Variants of a minibinder against a Deinococcus histidine phosphatase family protein

The target is a histidine phosphatase family protein from Deinococcus.

Target sequence: MTDQTLTLHLVRHAPSAPNAERRYPRADEDAPLTPKGEALARTLKLPMHALAYTSPSVRAQRTAQLAGFISPELTPALAEANFGVMAGRTWAELERVYANLPWHWTRALSDPTLAFGPPQGETGRDFHARIQAWLGRLPGTGEVVAFTHAGPIHAALRLTVGIKAVETPPCTVVTLKCGSGEWWLAGMKTPN

Starting binder sequence: GYALAVEEDKGDVLIIPEDPDKDEDPEKVKIKNIKSVKLKEKKSEEGDSSTVILKTKKGKTYTFFFPPSPTYHANLLGAKELVEKVKAAN

Here is the predicted structure of the unmutated complex.
């Protein structure tokens, strides 16, 4: 029996500058963290010897820096899902324009097998494929910390442990472990 | 409070303690051991939310809240799938 395990900590970036929080994010959004978000990021207790990865977004990189990771590897695979035409809009606005199509786009984007998604955005298959490829490049043992967004965390949970619904507020840390090719959820810590 | 995680392919629901001061592992409840799942949706101008009430056959009740957020509708789809899986198992 091998004792080799990978421990993966997935961190949702801290709260960013105020905008309509119910609006779907734009891929090019560059909002800074709020002052409360910066304070919250400084409270993260993460293994300082871990290999560190970050979404290229400013808010993820800043969260990593405030948590004590000065030079995390910029990792485009960890970027938030590309929501296409949903970006910048609330659900109510989307329903008014597209009726029930946003439900179909959300279902598709949440499904790793579907070559479908919001127009001008990613398909579920492509979104999950980039997360799965990144997971496959991780070392087989040791500790990893990744600063990312809600979408990639949900995708990773779906791909590794089959989780279909979970609330992950900003600065949530989801801890997954992998031994002998089998993943399990070791814990989740939300800020309070 | 507790966070809900639906692990459909293993037939489990994960009950995740939200109290950071307690060192408790996530609890797994098999779908076959769930008596009922109720989903209460609330629509409002301030955003949509929902509450999931899960009762086990041993008499435990767990309550989960999904607040308004950009991930809410994806979470709602997963919660609705859980409701259907529990109905099919009973």
């Amino acid at each position: 029996m091998t004792d080799q395990t990978l421990t993966l900590h997935l961190v949702r970036h801290a709260p960013s500058a105020p905008n309509a929080e119910r609006r779907y994010p734009r891929a090019d959004e560059d909002a800074p963290l709020t002052p409360k978000g910066e304070a919250l990021a400084r409270t993260l207790k993460l293994p300082m010897h871990a290999l560190a990865y970050t979404s290229p977004s400013v808010r993820a990189q800043r969260t990593a820096q405030l948590a004590g990771f000065i030079s995390p590897e910029l990792t485009p695979a960890l970027a938030e899902a590309n929501f296409g035409v949903m970006a910048g809009r609330t659900w109510a606005e989307l329903e008014r324009v597209y009726a029930n199509l946003p439900w179909h786009w959300t279902r598709a984007l949440s499904d790793p097998t579907l070559a479908f998604g919001p127009p001008q955005g990613e398909t579920g298959r492509d979104f999950h494929a980039r997360i799965q490829a990144w997971l496959g490049r991780l070392p087989g043992t040791g500790e990893v910390v990744a600063f990312t967004h809600a979408g990639p965390i949900h995708a990773a949970l779906r791909l590794t442990v089959g989780i279909k619904a979970v609330e992950t507020p900003p600065c949530t840390v989801v801890t997954l472990k992998c031994g002998s090719g089998e993943w399990w959820l070791a814990g989740m810590k939300t800020p309070n | 409070g507790y966070a809900l995680a639906v692990e459909e392919d293993k037939g489990d629901v994960l009950i995740i303690p939200e109290d950071p001061d307690k060192d408790e592992d996530p609890e797994k409840v098999k779908i076959k051991n769930i008596k009922s799942v109720k989903l209460k949706e609330k629509k409002s101008e301030e955003g949509d939310s929902s509450t999931v009430i899960l009762k086990t056959k041993k008499g435990k009740t767990y309550t989960f809240f999904f607040p308004p957020s950009p991930t809410y509708h994806a979470n709602l789809l997963g919660a609705k799938e859980l409701v259907e899986k529990v109905k099919a198992a009973n």

Every structure and binding outcome here comes from computation, and none has been measured.

As for Leu77→Val, the binder is predicted to end up binding worse than the starting design. Leu77 sits in the binder's helix and rests against the target's Trp103, Thr106 and Arg107. The shorter valine lets go of Thr106, and new contacts elsewhere, including a salt bridge from binder Lys43 to target Glu95, don't compensate. Reach probably matters here, and valine also suits helices less well. The start remains the running best.

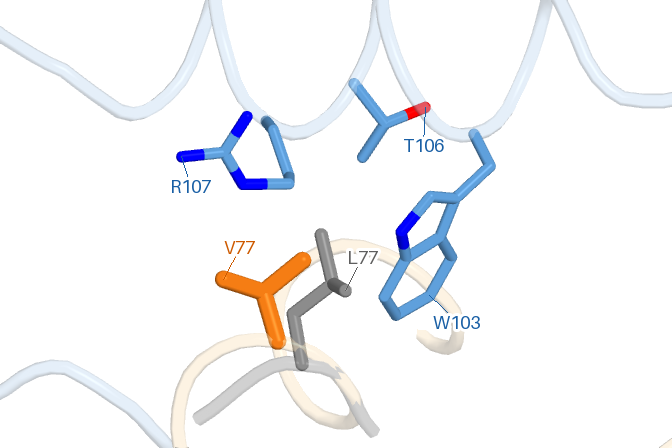
Leu77→Val, with the old side chain in gray, the new one in orange, and target Trp103, Thr106 and Arg107 in blue. These views use one predicted model apiece and draw its polar contacts as dashes; the discussion ignores those that don't recur across predictions.

On this prediction, Phe66→Leu would make binding weaker. From the binder's sixth strand, the phenylalanine ring lies against target Val166 and Glu167. Leucine finds no lasting contact, and binder Asn75 also slips off target Ala165. Being hydrophobic is apparently not enough at this spot.

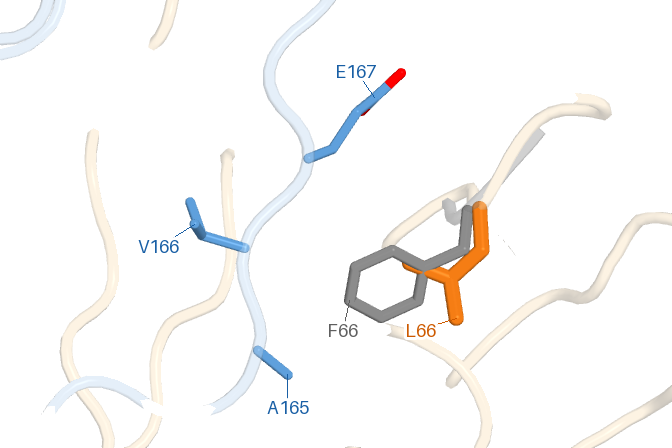
Phe66→Leu beside target Ala165, Val166 and Glu167.

The computed effect of Pro26→Arg on binding is negative. This loop proline leans on target Leu185, whereas arginine hydrogen-bonds to the backbone of Leu185 and Ala186. Bonds made by a long, flexible side chain in competition with water may be worth less than the compact nonpolar contact they replace.

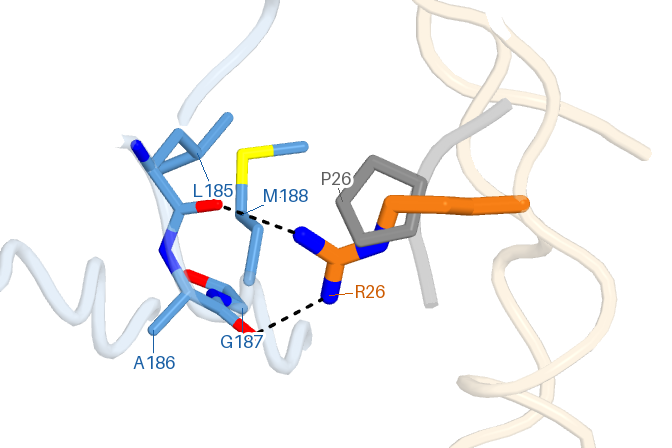
Pro26→Arg with target Leu185, Ala186, Gly187 and Met188.

The Ala74→His variant is modelled against the running best, and its binding is judged worse. Ala74, in the binder's helix, only grazes target Thr106, Ser110 and Lys164. Histidine reaches target His154, touching it and forming a hydrogen bond, but binder Thr71 loses its own contact with His154. The larger side chain seems to displace a useful neighbour.

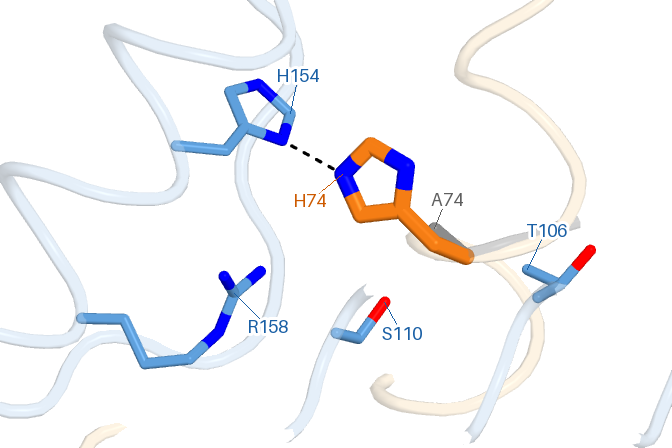
Ala74→His among target Thr106, Ser110, His154 and Arg158.

The modelled interface after His73→Phe is plausibly far less stable. His73, also in the binder's helix, nestles against target Trp91 and Trp103 and hydrogen-bonds to Trp91. With phenylalanine the binder can't be placed reliably, so there are no new contacts to read. Phenylalanine lacks the ring nitrogens, which suggests that the hydrogen bond matters.

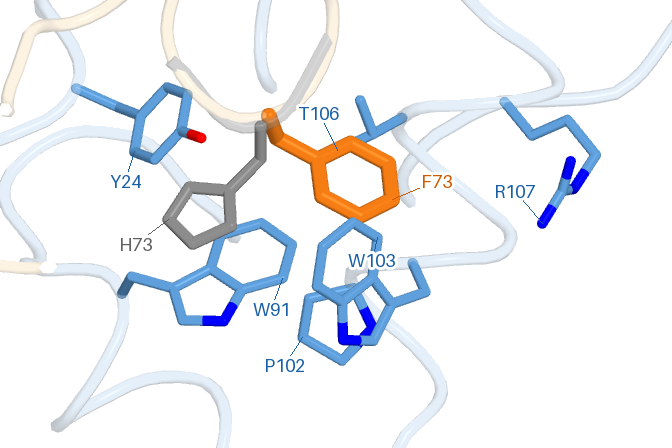
His73→Phe laid onto the earlier design's pose, near target Tyr24, Trp91 and Trp103.

With Leu77→Gln, the binder is expected to end up binding far worse. Like valine, glutamine keeps target Trp103 and Arg107 and loses Thr106, so the contacts alone don't explain the larger drop. A likely extra cost is putting a polar amide where a nonpolar side chain covered the tryptophan.

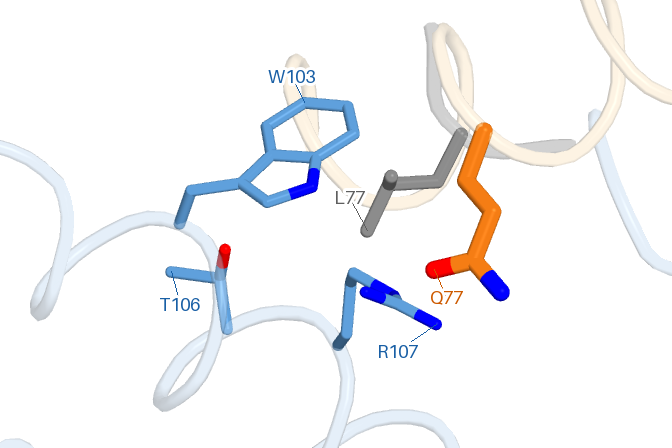
Leu77→Gln facing target Trp103, Thr106 and Arg107.

Going by the prediction, His73→Lys would make binding much weaker. Again no trustworthy pose emerges to compare with histidine's fit against target Trp91 and Trp103. Lysine can donate hydrogen bonds, but a flexible, charged chain is presumably a poor substitute for a flat polar ring.

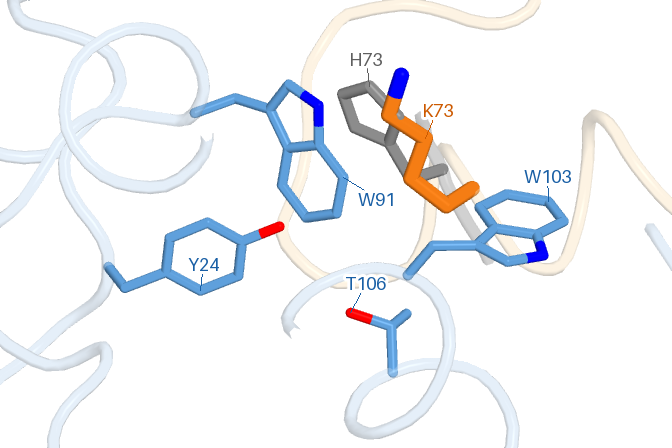
His73→Lys with target Tyr24, Trp91, Trp103 and Thr106.

The predicted effect of Gly78→Gln on binding is negative. This glycine in the binder's helix hardly reaches target Lys164 and Ala165, and glutamine settles against both. A few contacts appear elsewhere, but binder Pro70 loses both its packing and its backbone hydrogen bond with target Tyr24. Filling the gap may shift the binder out of position.

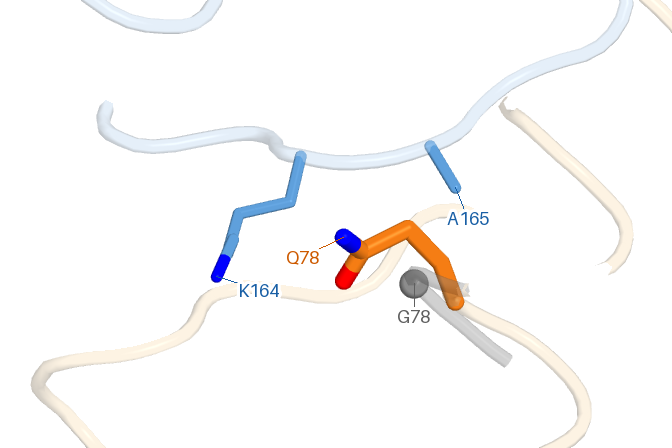
Gly78→Gln next to target Lys164 and Ala165.

The Phe66→Ile variant is compared with the running best, and its predicted binding is far worse. No dependable placement emerges, so what becomes of the contacts with target Val166 and Glu167 is unclear. Isoleucine generally suits strands, but its branch near the backbone may fit badly where the flat ring lay.

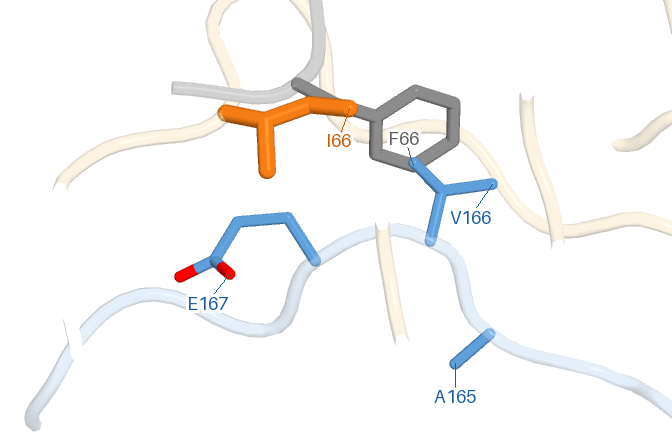
Phe66→Ile alongside target Ala165, Val166 and Glu167.

After Asn75→Val, the computed interface is plausibly less stable. From the binder's helix, Asn75 touches target Ala165 and Val166 and hydrogen-bonds to the Val166 backbone. Valine can't make that bond and keeps only Ala165. Binder Ile16 and Phe66 also lose target Met188 and Val166, respectively, so the amide probably helps align the surrounding interface.

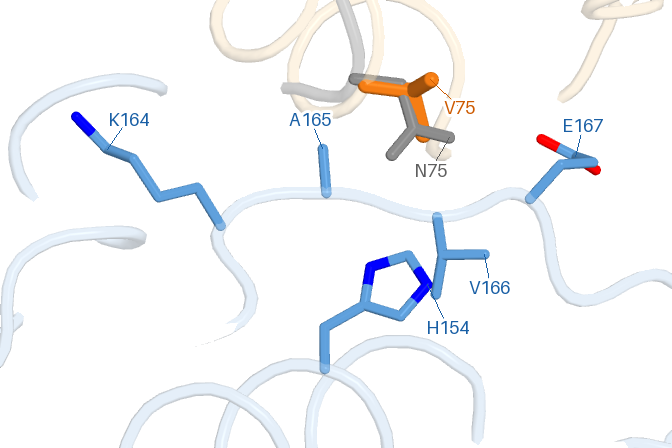
Asn75→Val with target His154 and Lys164 through Glu167.

As for Phe66→Ala, the binder ends up with worse predicted binding. Alanine retains target Glu167 but not Val166, and binder Pro67 comes off Glu167. Scattered gains elsewhere don't make up for it. Since leucine and isoleucine also fall short, the broad aromatic ring looks like the useful feature. The starting design is still the running best.

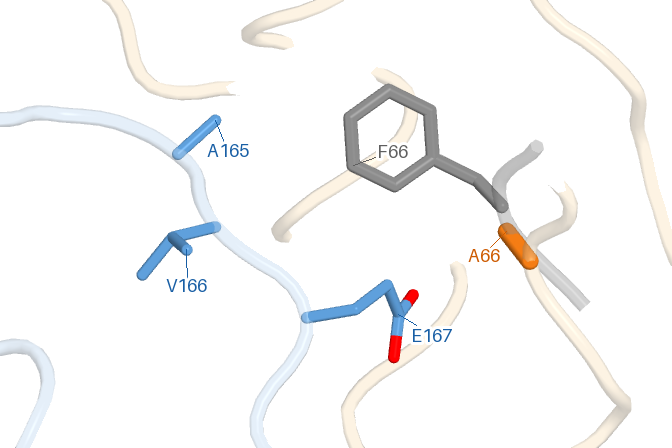
Phe66→Ala near target Ala165, Val166 and Glu167.

On this prediction, Glu18→Thr would make binding much stronger. Glu18, in a binder loop, only brushes target Thr190 and Asn192. Threonine sits against Thr190, and their backbones hydrogen-bond. The backbones of binder Pro17 and Lys22 also bond to target Lys189, and binder Val6 meets target Ala165. The small, neutral side chain seems to let the loop close in, outweighing contacts lost at binder Phe66 and Leu77. The edit is carried forward.

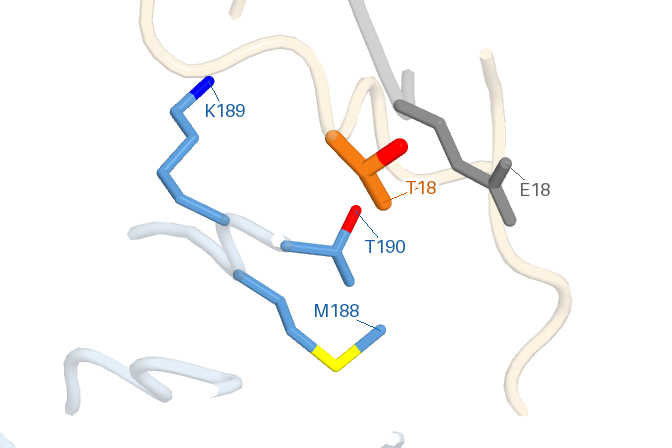
Glu18→Thr beside target Met188, Lys189 and Thr190.

The modelled effect of Glu8→Val on binding is positive. In the running best, this loop glutamate touches target Gly162 and Lys164 and shares a backbone hydrogen bond with Gly162. Valine keeps only Lys164, but binder Asp9 now forms a salt bridge with that lysine, binder Glu7 meets Gly162, and binder Phe66 regains target Val166. The benefit may come from how the neighbours settle. Val8 joins Thr18 in the running best.

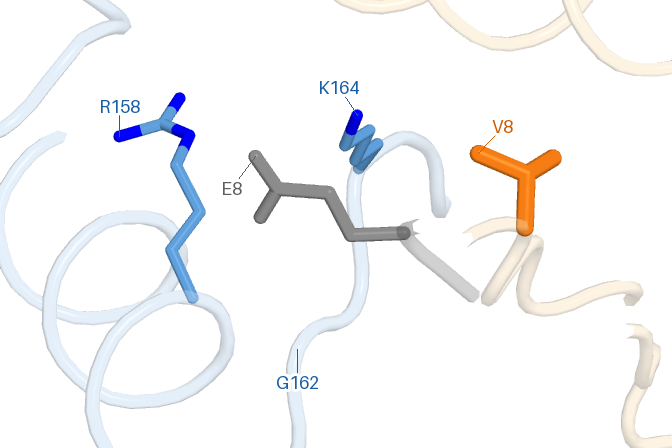
Glu8→Val with target Arg158, Gly162 and Lys164.

Set against the running best, the Ala5→Met variant is predicted to bind worse. Ala5, on the binder's first strand, fits against target Ile163 and Val166. Methionine keeps both and adds Leu185, but binder Glu7 and Pro26 lose contacts, and binder Pro17 loses its hydrogen bond to target Lys189. The added bulk may prop the surfaces apart.

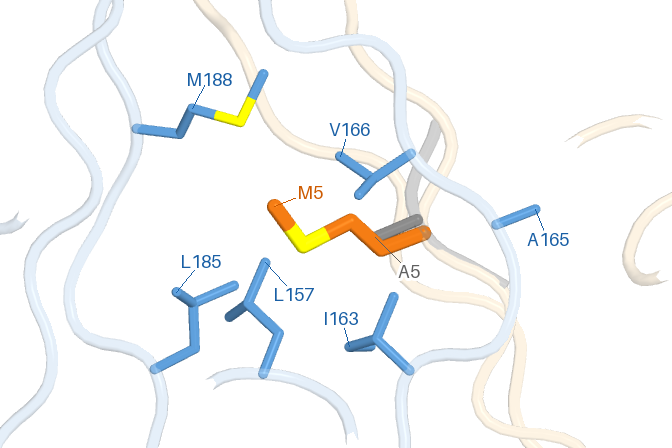
Ala5→Met among target Ile163, Val166, Leu185 and Met188.

The predicted interface after His73→Trp is plausibly less stable. Tryptophan still touches target Trp91 and Trp103 and adds Thr106, but the hydrogen bond to Trp91 is gone. Binder Leu76 and Leu77 both lose Trp103, and binder Pro70 loses its bond to target Tyr24. Taken with phenylalanine and lysine, this points to a site suited to a small polar ring.

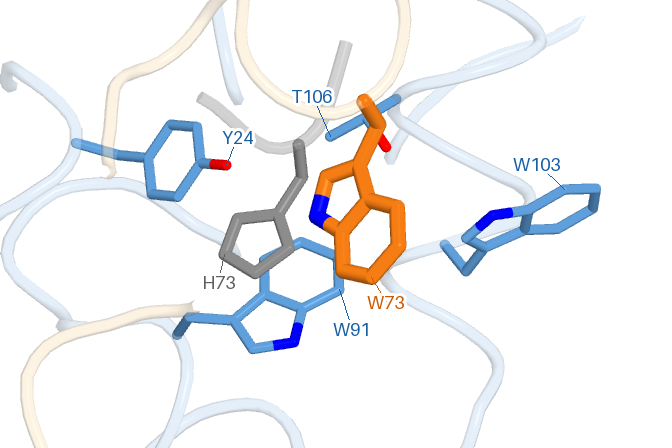
His73→Trp near target Tyr24, Trp91, Trp103 and Thr106.

With Glu7→Arg, the binder is predicted to end up binding better. At this first-strand position, both residues lie against target Gly162 and Ile163, but arginine adds a hydrogen bond to the backbone of target Val161. Arginine can donate to a backbone carbonyl and glutamate cannot, which probably helps. Binder Pro26 also picks up target Leu185, while binder Val8 leaves target Lys164. The edit is kept.

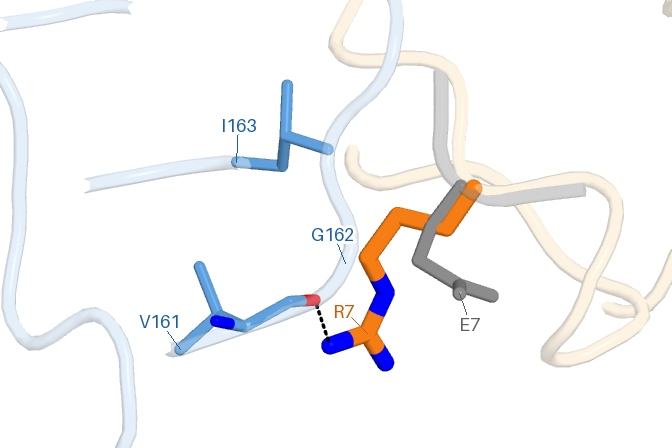
Glu7→Arg along target Val161, Gly162 and Ile163.

By this prediction, Glu46→Gln would make binding essentially no different. The loop glutamate scarcely meets target Arg22, and with glutamine the binder's backbone hydrogen-bonds to it. That bond needs no particular side chain, and the starting design makes it with glutamate. The edit isn't carried forward.

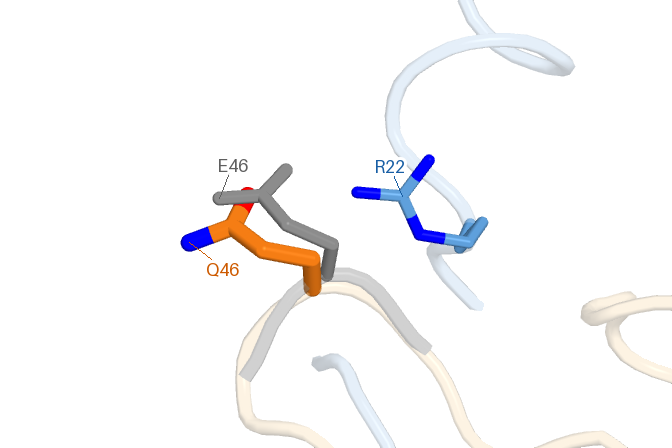
Glu46→Gln next to target Arg22.

The expected effect of Pro70→Ala on binding is roughly neutral. The loop proline touches target Glu21 and Tyr24, and its backbone hydrogen-bonds to Tyr24. Alanine gives up Glu21 but keeps both Tyr24 interactions, while binder Glu45 gains a salt bridge to target Arg96 and binder Pro68 meets target Arg22. The proline ring appears dispensable, but the running best stays unchanged.

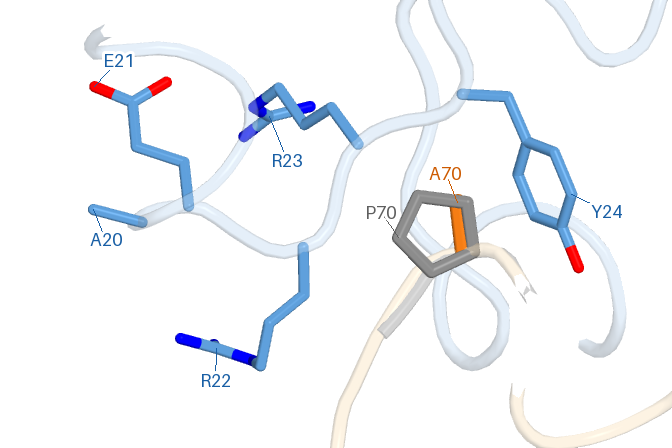
Pro70→Ala with target Ala20 through Tyr24.

The best design overall carries Glu7→Arg + Glu8→Val + Glu18→Thr and is predicted to bind far better than the start, with a confidently modelled interface.

Final binder sequence: GYALAVRVDKGDVLIIPTDPDKDEDPEKVKIKNIKSVKLKEKKSEEGDSSTVILKTKKGKTYTFFFPPSPTYHANLLGAKELVEKVKAAN

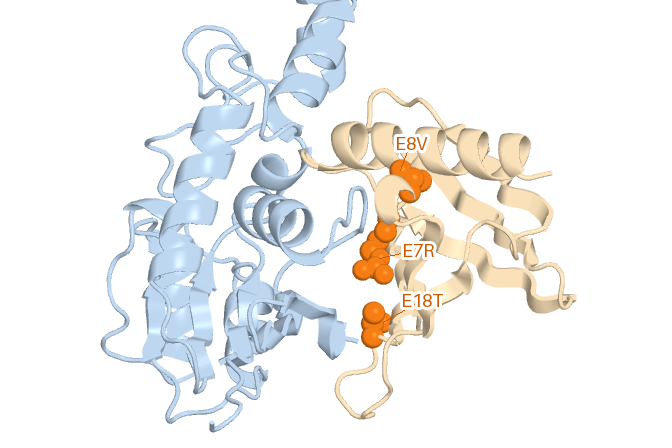
The whole final complex, with the target in pale blue, the binder in pale orange, and binder side chains Arg7, Val8 and Thr18 as orange spheres.

For this target, the predictions favor a binder helix with a small polar ring, His73, against target Trp91 and Trp103, a nonpolar Leu77 across target Trp103, Thr106 and Arg107, and an amide, Asn75, bonding to the target's Val166 backbone. Nearby, binder position 66 does best with phenylalanine's aromatic ring.

They also favor close approach to the target's backbone. On the binder, that means a long hydrogen-bond donor at position 7, valine over glutamate at 8, where neighbouring Asp9 can pair with target Lys164, and a small, neutral threonine at 18 beside target Thr190. Binder positions 46 and 70 tolerate the mild edits tried.

The predictions argue against added bulk at binder positions 5, 74 and 78, arginine in place of Pro26, aliphatic residues at 66, a shorter or polar residue at 77, and giving up the hydrogen bonds at 73 or 75. A larger side chain often gains a contact of its own while costing others theirs, so judge each edit across the whole interface.